# A nanobody interface on a bacterial cupin

An arginine stands out from one strand of the target, a bacterial cupin type-1 domain-containing protein, and forms a salt bridge with the starting nanobody. All structures and binding changes described here are computed, and none is measured.

Target sequence: MQKIILPFLAFVVALAFANKPSVQTQNAPPASPHLPRGTATDVSGAEIQSLVQKTAADRVSDQAIRVVSINGEYNVGLGVVHRAKTSGAQAGGGIEHSRITEIYHVIEGNATLVTGGSMDNTSEFPADHPVVAVLNGPSTRGGPLQNGVSRKIGPGDVVIIPPNTPHWFSEISSDQIVYLVVRVDPHKVLPAGYMPK

Starting nanobody: EVQLVESGGGLVQAGGSLRLSCAASGFTFSAVYADWYRQAPGKQRVVVASISNEGSTEYSNSVKGRFTISRDNAKNTVYLQMNSLKPEDTAVYYCAAVDFHVERFILDEYWGQGTQVTVSS

Co-folded model of the target and the binder:
């Protein structure tokens, strides 16, 4: 290592080898503890179908099913949404959520979903509004989406909607659409431990 | 059965006033969030004014200072007072209510059939 060590190269190299690394003593990643073993949360298709059947067919119903705490570090929400057919012009405008990611999985029906772009004439939901406090966390609604991306969705389709992504249904072409929604909640804005009843 | 019925629309000259009413039946009105939307010809519905179950209000920038939303829970009615009306306020106005079932965590959305407001220049 040092020039004066070079005359003793075999010996000093052995010591330098033994002392290797304070120069490159990088912050090694901490040794990961084993995380606690988790318990799965089951929600049957029969339970989901029963919850959908309890809603009126002529309107929008957004139901929370579970909000699962993952070791107190983040939440995963599960819900089911029913939306009635739209006849021509769409009701309402767009919405976005600032804290959660939504994953749609279509069970039944067909619609055109628009995502992205921007909204005009935005208004934040109050913090005590159920959309914020229970279902979606901090949320903003607005007027027509501009420069959004449209796609048709139907049974089996999945859409992942990141935070701050405007979205809405421009048309619901079937009698209704029913989809699961998974809400990834890294900021713990949803009511952890929720179950029906 | 839940129903929302709007009334008070009509023809008015620019600068005039109208008061819209939304009569609700079939739910506990004091627990609902209510909105007024409007839909101009060839456009999407947009929110105009909102009132929480506790009476907190919000307005779109296009109507702030001219429109006032209020509620009378004893009459199960939401109002929209529209002052200083402009031709661009011409639209079908819709009442909407959001009922949240706290025990089941169900959010239900209800809509009226709308009332026409026409503002002549």
């Amino acid at each position: 290592m040092q020039k004066i060590i070079l005359p003793f190269l075999a010996f000093v190299v052995a010591l330098a080898f033994a002392n290797k690394p304070s120069v490159q003593t990088q912050n090694a990643p901490p040794a990961s503890p084993h995380l606690p073993r988790g318990t799965a949360t089951d929600v049957s298709g029969a339970e989901i179908q029963s919850l959908v059947q309890k809603t009126a067919a002529d309107r929008v119903s957004d139901q929370a099913i579970r909000v699962v705490s993952i070791n107190g570090e983040y939440n995963v929400g599960l819900g089911v949404v029913h939306r009635a057919k739209t006849s021509g012009a769409q009701a309402g405008g767009g919405i976005e959520h600032s804290r959660i990611t939504e994953i749609y999985h279509v069970i039944e029906g067909n619609a055109t979903l628009v995502t992205g772009g921007s909204m005009d004439n935005t208004s934040e939901f109050p913090a005590d509004h159920p959309v914020v406090a229970v279902l979606n966390g901090p949320s903003t609604r607005g007027g027509p989406l501009q420069n959004g991306v449209s796609r048709k969705i139907g049974p089996g389709d999945v859409v992942i909607i990141p935070p701050n992504t405007p979205h809405w249904f421009s048309e619901i072409s079937s009698d209704q659409i029913v989809y699961l929604v998974v809400r990834v909640d890294p900021h713990k804005v949803l009511p952890a431990g929720y179950m029906p009843k | 059965e839940v129903q929302l019925v709007e009334s008070g629309g009509g023809l008015v000259q620019a600068g005039g006033s109208l008061r819209l009413s939304c009569a609700a039946s079939g739910f506990t009105f004091s627990a609902v969030y209510a909105d007024w939307y409007r839909q101009a010809p060839g456009k999407q519905r947009v929110v105009v004014a909102s009132i929480s179950n506790e009476g907190s209000t919000e307005y779109s920038n296009s109507v702030k200072g001219r429109f006032t939303i209020s509620r009378d829970n004893a009459k199960n009615t939401v109002y929209l007072q529209m002052n200083s009306l402009k031709p661009e306020d011409t639209a079908v106005y819709y009442c909407a209510a959001v009922d949240f079932h706290v025990e089941r965590f169900i959010l239900d959305e209800y809509w009226g059939q709308g009332t026409q407001v026409t503002v002549s220049s």

Numbering is sequential along each chain and follows no antibody scheme. The arginine is target Arg141, paired with binder Asp35. The binder's CDR3 runs along target strand Val60 to Ala64, while CDR1 and CDR2 face the loop around target Asp128. Each variant is built on and compared with the reference, the best design so far.

## CDR1 and the CDR3 strand

Tyr33→Asn/Ile106→Leu is predicted to be a wash, so the reference stays. The shorter Asn33 still touches target His129, but gives up tyrosine's contact with Pro130 and its hydrogen bond to the Asp128 backbone. Binder residue 106 rests against target Gln63 either way.

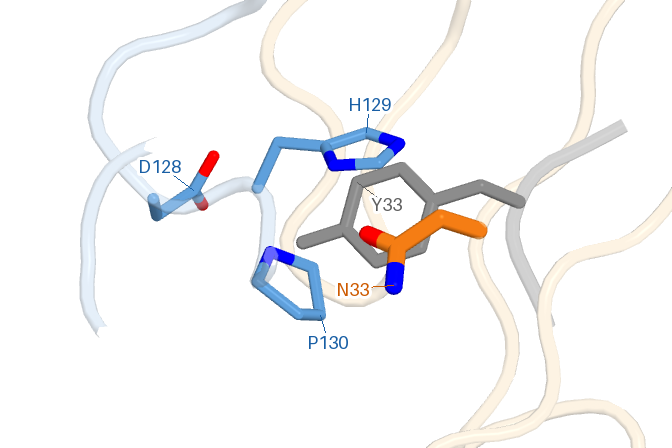
Tyr33→Asn, with the old side chain gray, the new one orange, and target Asp128, His129 and Pro130 blue. Throughout, dashed lines are the polar contacts of just the one model drawn; a bond that most other predictions lack is treated as absent in the text.

The Phe105→Met/Asp108→Gln variant's predicted affinity increases, making it the reference. Met105 preserves the backbone hydrogen bond with target Ala64 and the contacts with Ala64, Val134 and Tyr194. Gln108 touches target Arg59 and Ser61 without aspartate's hydrogen bond to the serine. Flexible methionine may fit the hydrophobic patch better, but neither substitution can be credited alone.

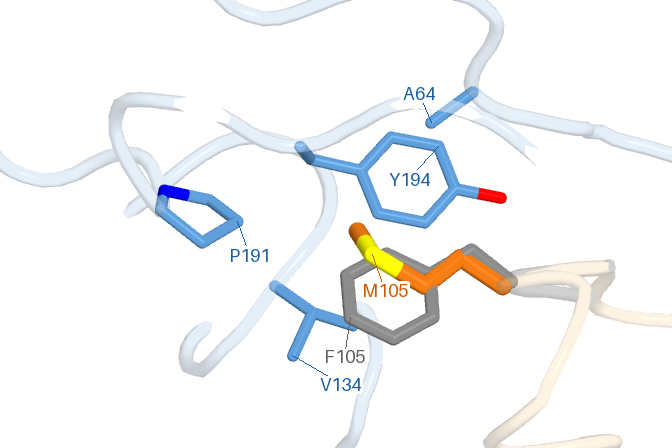
Phe105→Met with target Ala64, Val134, Pro191 and Tyr194.

The computed effect of Met105→Leu/Glu109→Leu on binding is negative. In the reference, Met105 occupies the hydrophobic patch and Glu109 pairs its backbone with target Val60. The variant cannot be placed reliably on the target, so there are no new contacts to explain the loss.

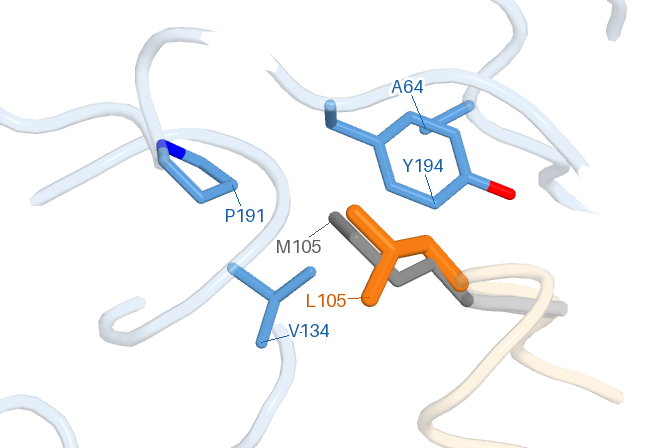
Met105→Leu with target Ala64, Val134, Pro191 and Tyr194.

For Tyr33→His/Met105→Leu, the predicted verdict is an impaired binder. Its position is also uncertain, leaving unknown what replaces Tyr33's contact with target His129 or Met105's packing. Both losses involve Leu105, which casts suspicion on it without isolating it.

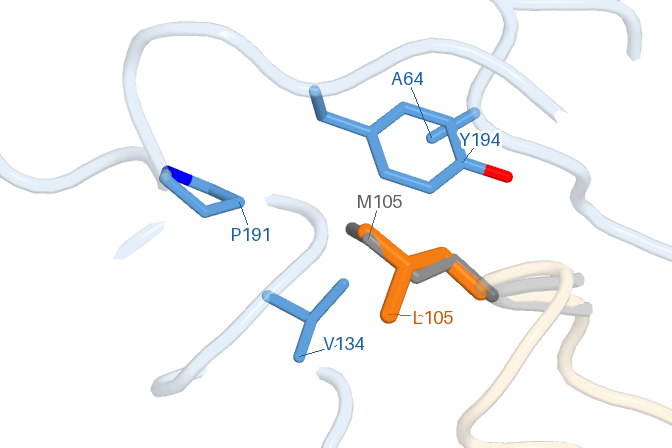
Met105→Leu beside target residues Ala64, Val134, Pro191 and Tyr194.

## Around the target's Asp128 loop

Ser52→His/Glu58→Ile is a probable wash in the predictions and is not kept. Ser52 has no stable partner, whereas His52 reaches target Pro126. Ile58 rests against target Ser123, which glutamate only grazes. The extra contact brings no evident net benefit.

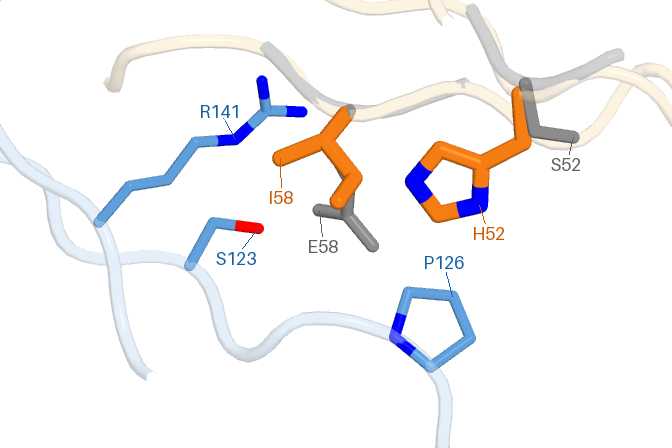
Ser52→His/Glu58→Ile with target Ser123, Pro126 and Arg141, the old binder superimposed on the new pose.

With Ser52→Thr/Glu54→Lys/Ile106→Leu, modelled affinity increases greatly, and all three substitutions enter the reference. Thr52 gains contact with target Pro126. Glu54 sits close to the like charge of target Asp128, while its lysine replacement only brushes that residue. Leu106 adds target Thr55 to its Gln63 contact, and binder Arg104 gains a backbone hydrogen bond to Gln63.

Relief of charge repulsion is a plausible cause, since Leu106 and a Pro126 contact each appear in earlier neutral variants. The three contributions are not separated, however.

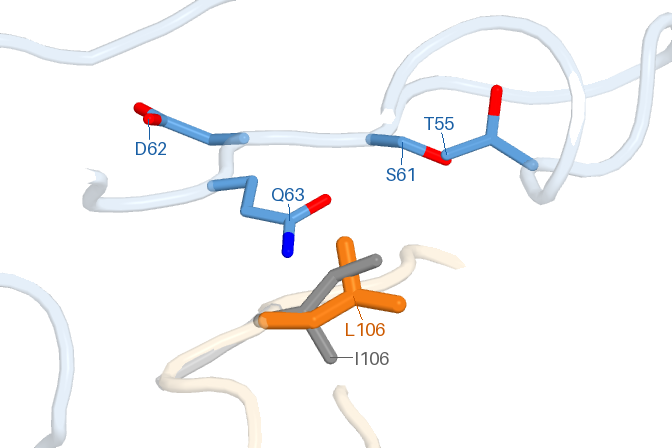
Ile106→Leu with target Thr55, Ser61, Asp62 and Gln63.

The predicted effect of Tyr33→His/Glu109→Leu is positive, and the pair is carried forward. His33 stays against target His129 and Pro130 but releases Asp128, which binder Thr52 now contacts and hydrogen-bonds. Leu109 keeps the backbone pairing and packing with target Val60, a nonpolar neighbor that may suit it better than it suits glutamate. Binder Arg45 also gains contact with target Gln90.

Each substitution appears earlier in a loss alongside Leu105. That strengthens the case against Leu105, although the reference has since changed.

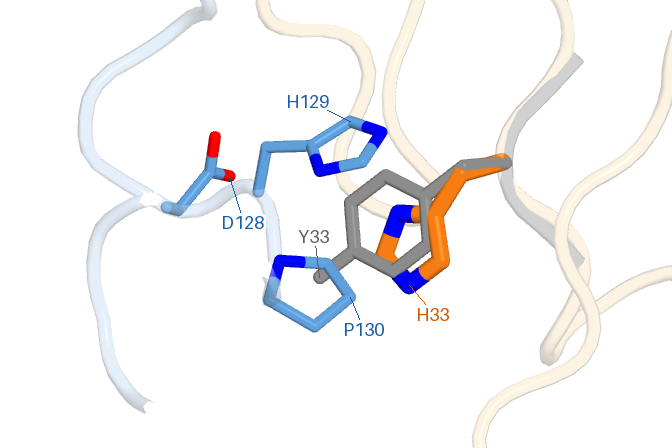
Tyr33→His with target Asp128, His129 and Pro130.

## Target Val60 and the loop-facing surface

Gln108→Leu/Leu109→Glu receives a computed verdict of impaired binding. Residue 108 trades contact with target Arg59 for Ser61, while Glu109 retains both interactions with target Val60. The cost could come from leaving the arginine, returning a charge beside the valine, or both.

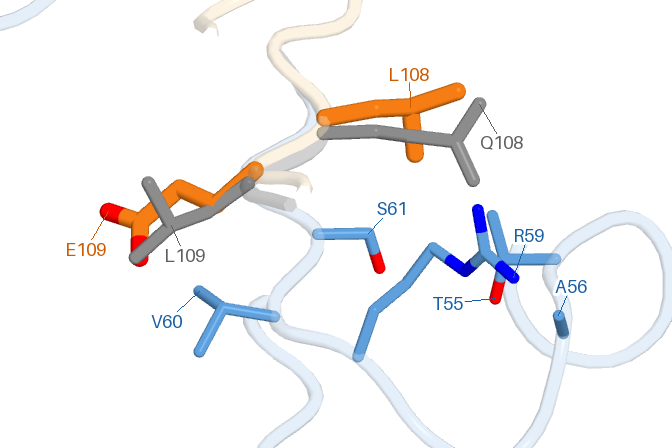
Gln108→Leu/Leu109→Glu with target Thr55, Ala56, Arg59, Val60 and Ser61.

His33→Phe/Glu58→Lys is modelled as a probable impairment. Phe33 touches target His129 and Pro130 as histidine does. Lys58 removes a like-charge pairing with target Glu124 but also loses contact with it, keeping only Pro126. Elsewhere, binder Arg45 loses target Gln90 and its backbone bond with Gly93, and binder Thr52 loses target His129. These wider losses may outweigh any electrostatic relief.

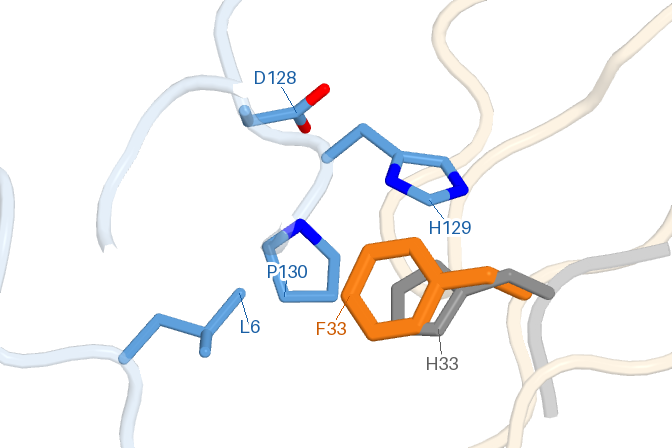
His33→Phe with target Leu6, Asp128, His129 and Pro130.

The Ser56→Leu/Leu109→Ser variant's expected affinity decreases. Ser56 hydrogen-bonds to target Asp128, whereas leucine can only lean against it. Ser109 preserves the backbone bond with target Val60 but loses the packing. Both substitutions appear to mismatch their partners, setting a hydrocarbon beside an acid and a small polar group beside a valine.

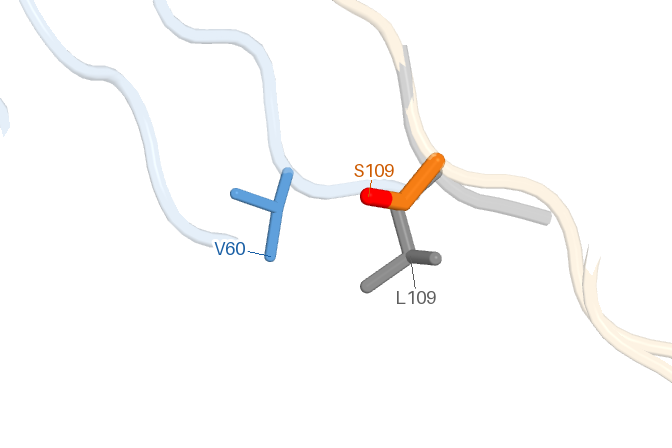
Leu109→Ser with target Val60.

## The hydrophobic surface under CDR3

The modelled effect of Met105→Leu/Gln108→Asn is negative. Leu105 keeps the backbone bond and the contacts with target Ala64, Val134 and Tyr194, but misses Pro191, which methionine reaches in this reference. Asn108 retains target Arg59 and adds a hydrogen bond to Ser61. Every Leu105 variant fares worse, suggesting that leucine's shorter, branched shape fits poorly, though it is never tested alone.

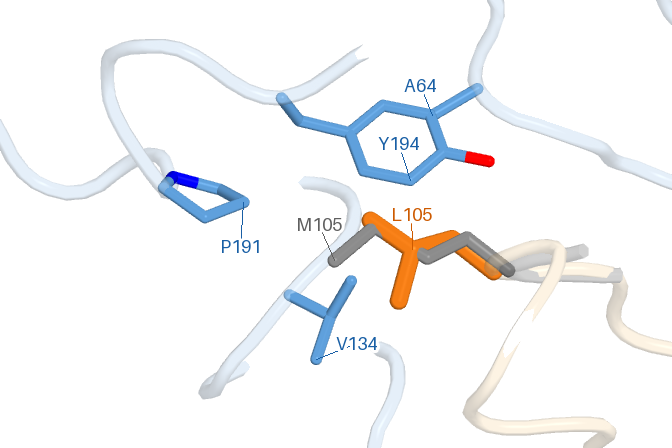
Met105→Leu among target Ala64, Val134, Pro191 and Tyr194.

For Thr52→His/Glu58→His/Leu107→Asp, the predicted verdict is a severely impaired binder, with no dependable placement on the target. In the reference, Thr52 engages target Pro126, Asp128 and His129, and Glu58 touches target Glu124 and Pro126. Leu107 lies against target Leu135 while pairing its backbone with Asp62. Burying a carboxylate there is a likely cost, but losing threonine's hydrogen bond may also matter.

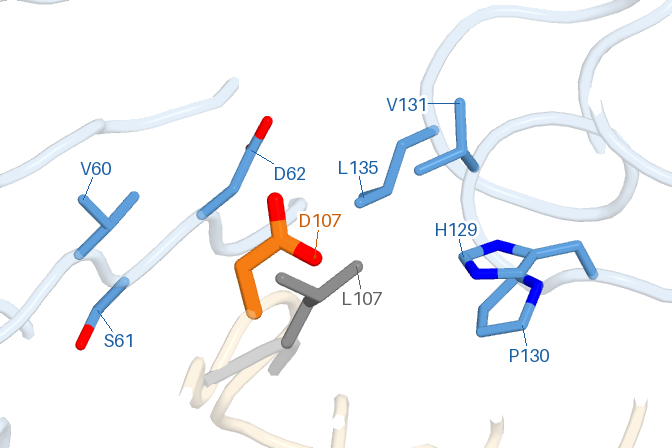
Leu107→Asp, superimposed on the earlier design's pose, with target Val60, Ser61, Asp62, His129, Pro130, Val131 and Leu135.

## Beside target Lys54 and Thr55

His33→Trp/Gln108→Tyr is a predicted impairment. Trp33 keeps target His129 and Pro130. Where glutamine touches only target Arg59, Tyr108 also covers Thr55, Ala56 and Ser61 and hydrogen-bonds to the Ala56 backbone. Binder Arg104 gains a bond to the backbone of target Lys54.

Across the interface, however, binder Thr52 loses its bond to target Asp128 and its His129 contact, and binder Glu58 leaves target Pro126. The larger rings may gain surface at the expense of CDR2's fit.

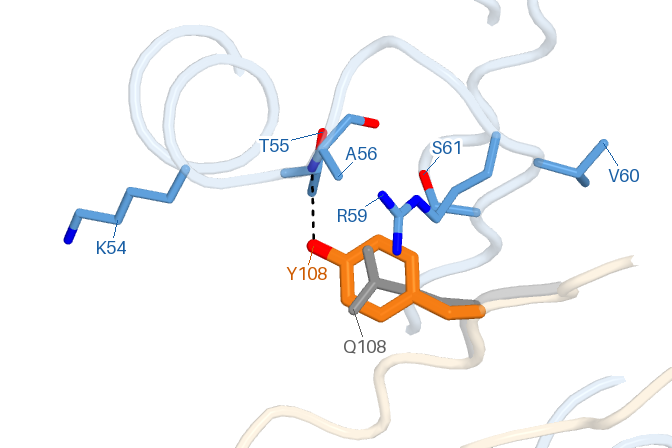
Gln108→Tyr with target Lys54, Thr55, Ala56, Arg59, Val60 and Ser61.

Computed affinity decreases with Arg104→Thr/Leu106→Asp. Thr104 retains the backbone hydrogen bond to target Tyr194. Asp106 keeps target Gln63 and exchanges Thr55 packing for a hydrogen bond to Ser61, while binder Gln108 gains one to target Arg59. These bonds may not repay the cost of stripping water from aspartate, and the more negative overall charge could contribute.

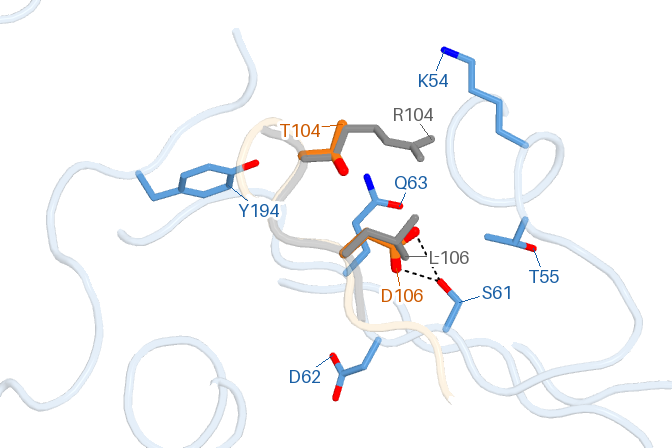
Arg104→Thr/Leu106→Asp with target Lys54, Thr55, Ser61, Asp62, Gln63 and Tyr194.

## The rim of the interface

The predicted effect of Ala31→Lys is positive, and this variant becomes the reference. Neither side chain makes lasting contact with the target, so contacts do not explain the gain. Longer-range attraction to the target's acidic loop is one possibility.

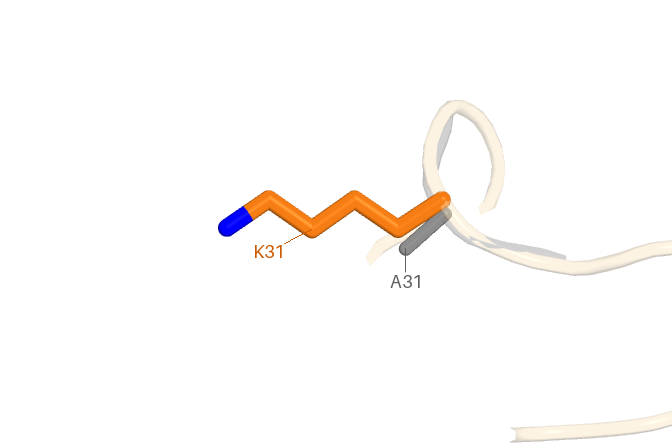
Ala31→Lys, with no target residue near enough to draw.

For Glu103→Phe, the computed verdict is an impaired binder, so glutamate stays. Both residues bond to target Tyr194 through the backbone, and the ring finds no packing partner. Binder Leu106 gains contact with target Thr55 and binder Glu58 no longer sits near the charge of target Glu124, but binder Asn61 loses its backbone bond with target Thr122. These mixed, indirect changes offer no clear explanation.

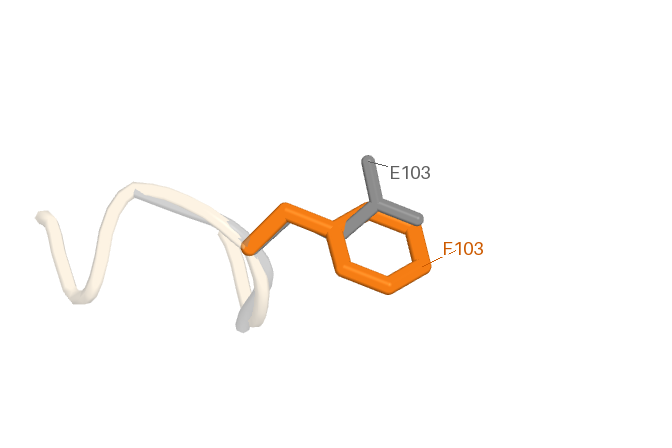
Glu103→Phe, with no target residue near enough to draw.

## The whole interface

The best design is Ala31→Lys/Tyr33→His/Ser52→Thr/Glu54→Lys/Phe105→Met/Ile106→Leu/Asp108→Gln/Glu109→Leu. It is predicted to bind far better than the starting nanobody, and its interface is modelled with confidence.

Final nanobody: EVQLVESGGGLVQAGGSLRLSCAASGFTFSKVHADWYRQAPGKQRVVVASITNKGSTEYSNSVKGRFTISRDNAKNTVYLQMNSLKPEDTAVYYCAAVDFHVERMLLQLYWGQGTQVTVSS

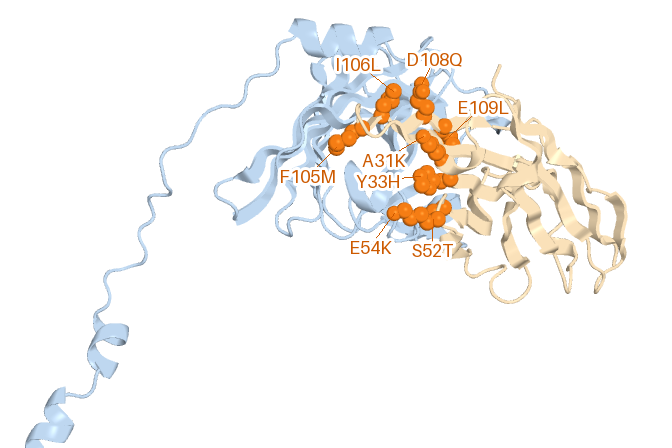
The final complex, with the target pale blue, the binder pale orange and side chains that differ from the start as orange spheres.

The predictions favor a CDR3 whose residues 105, 107 and 109 pair backbones with target Ala64, Asp62 and Val60 and carry nonpolar side chains. Methionine suits 105, against target Val134 and Tyr194, while leucine suits 106, 107 and 109. Glutamine at 108 sits beside target Arg59.

At the target's Asp128 loop, they favor histidine at binder position 33, small hydroxyl side chains at 52 and 56, and lysine at 31 and 54. Only Lys31 has a gain isolated from other substitutions. Binder Asp35 and Tyr37 hold target Arg141, and binder Phe100 and Tyr110 meet target Pro130 and Arg59 respectively, though alternatives at these positions are untested.

The predictions disfavor Phe103 and variants carrying Leu105, aspartate at 106 or 107, serine or glutamate at 109, or bulky replacements that accompany lost CDR2 hydrogen bonds to target Asp128. They reward preserving both the strand pairing and the loop contacts more consistently than adding new contacts.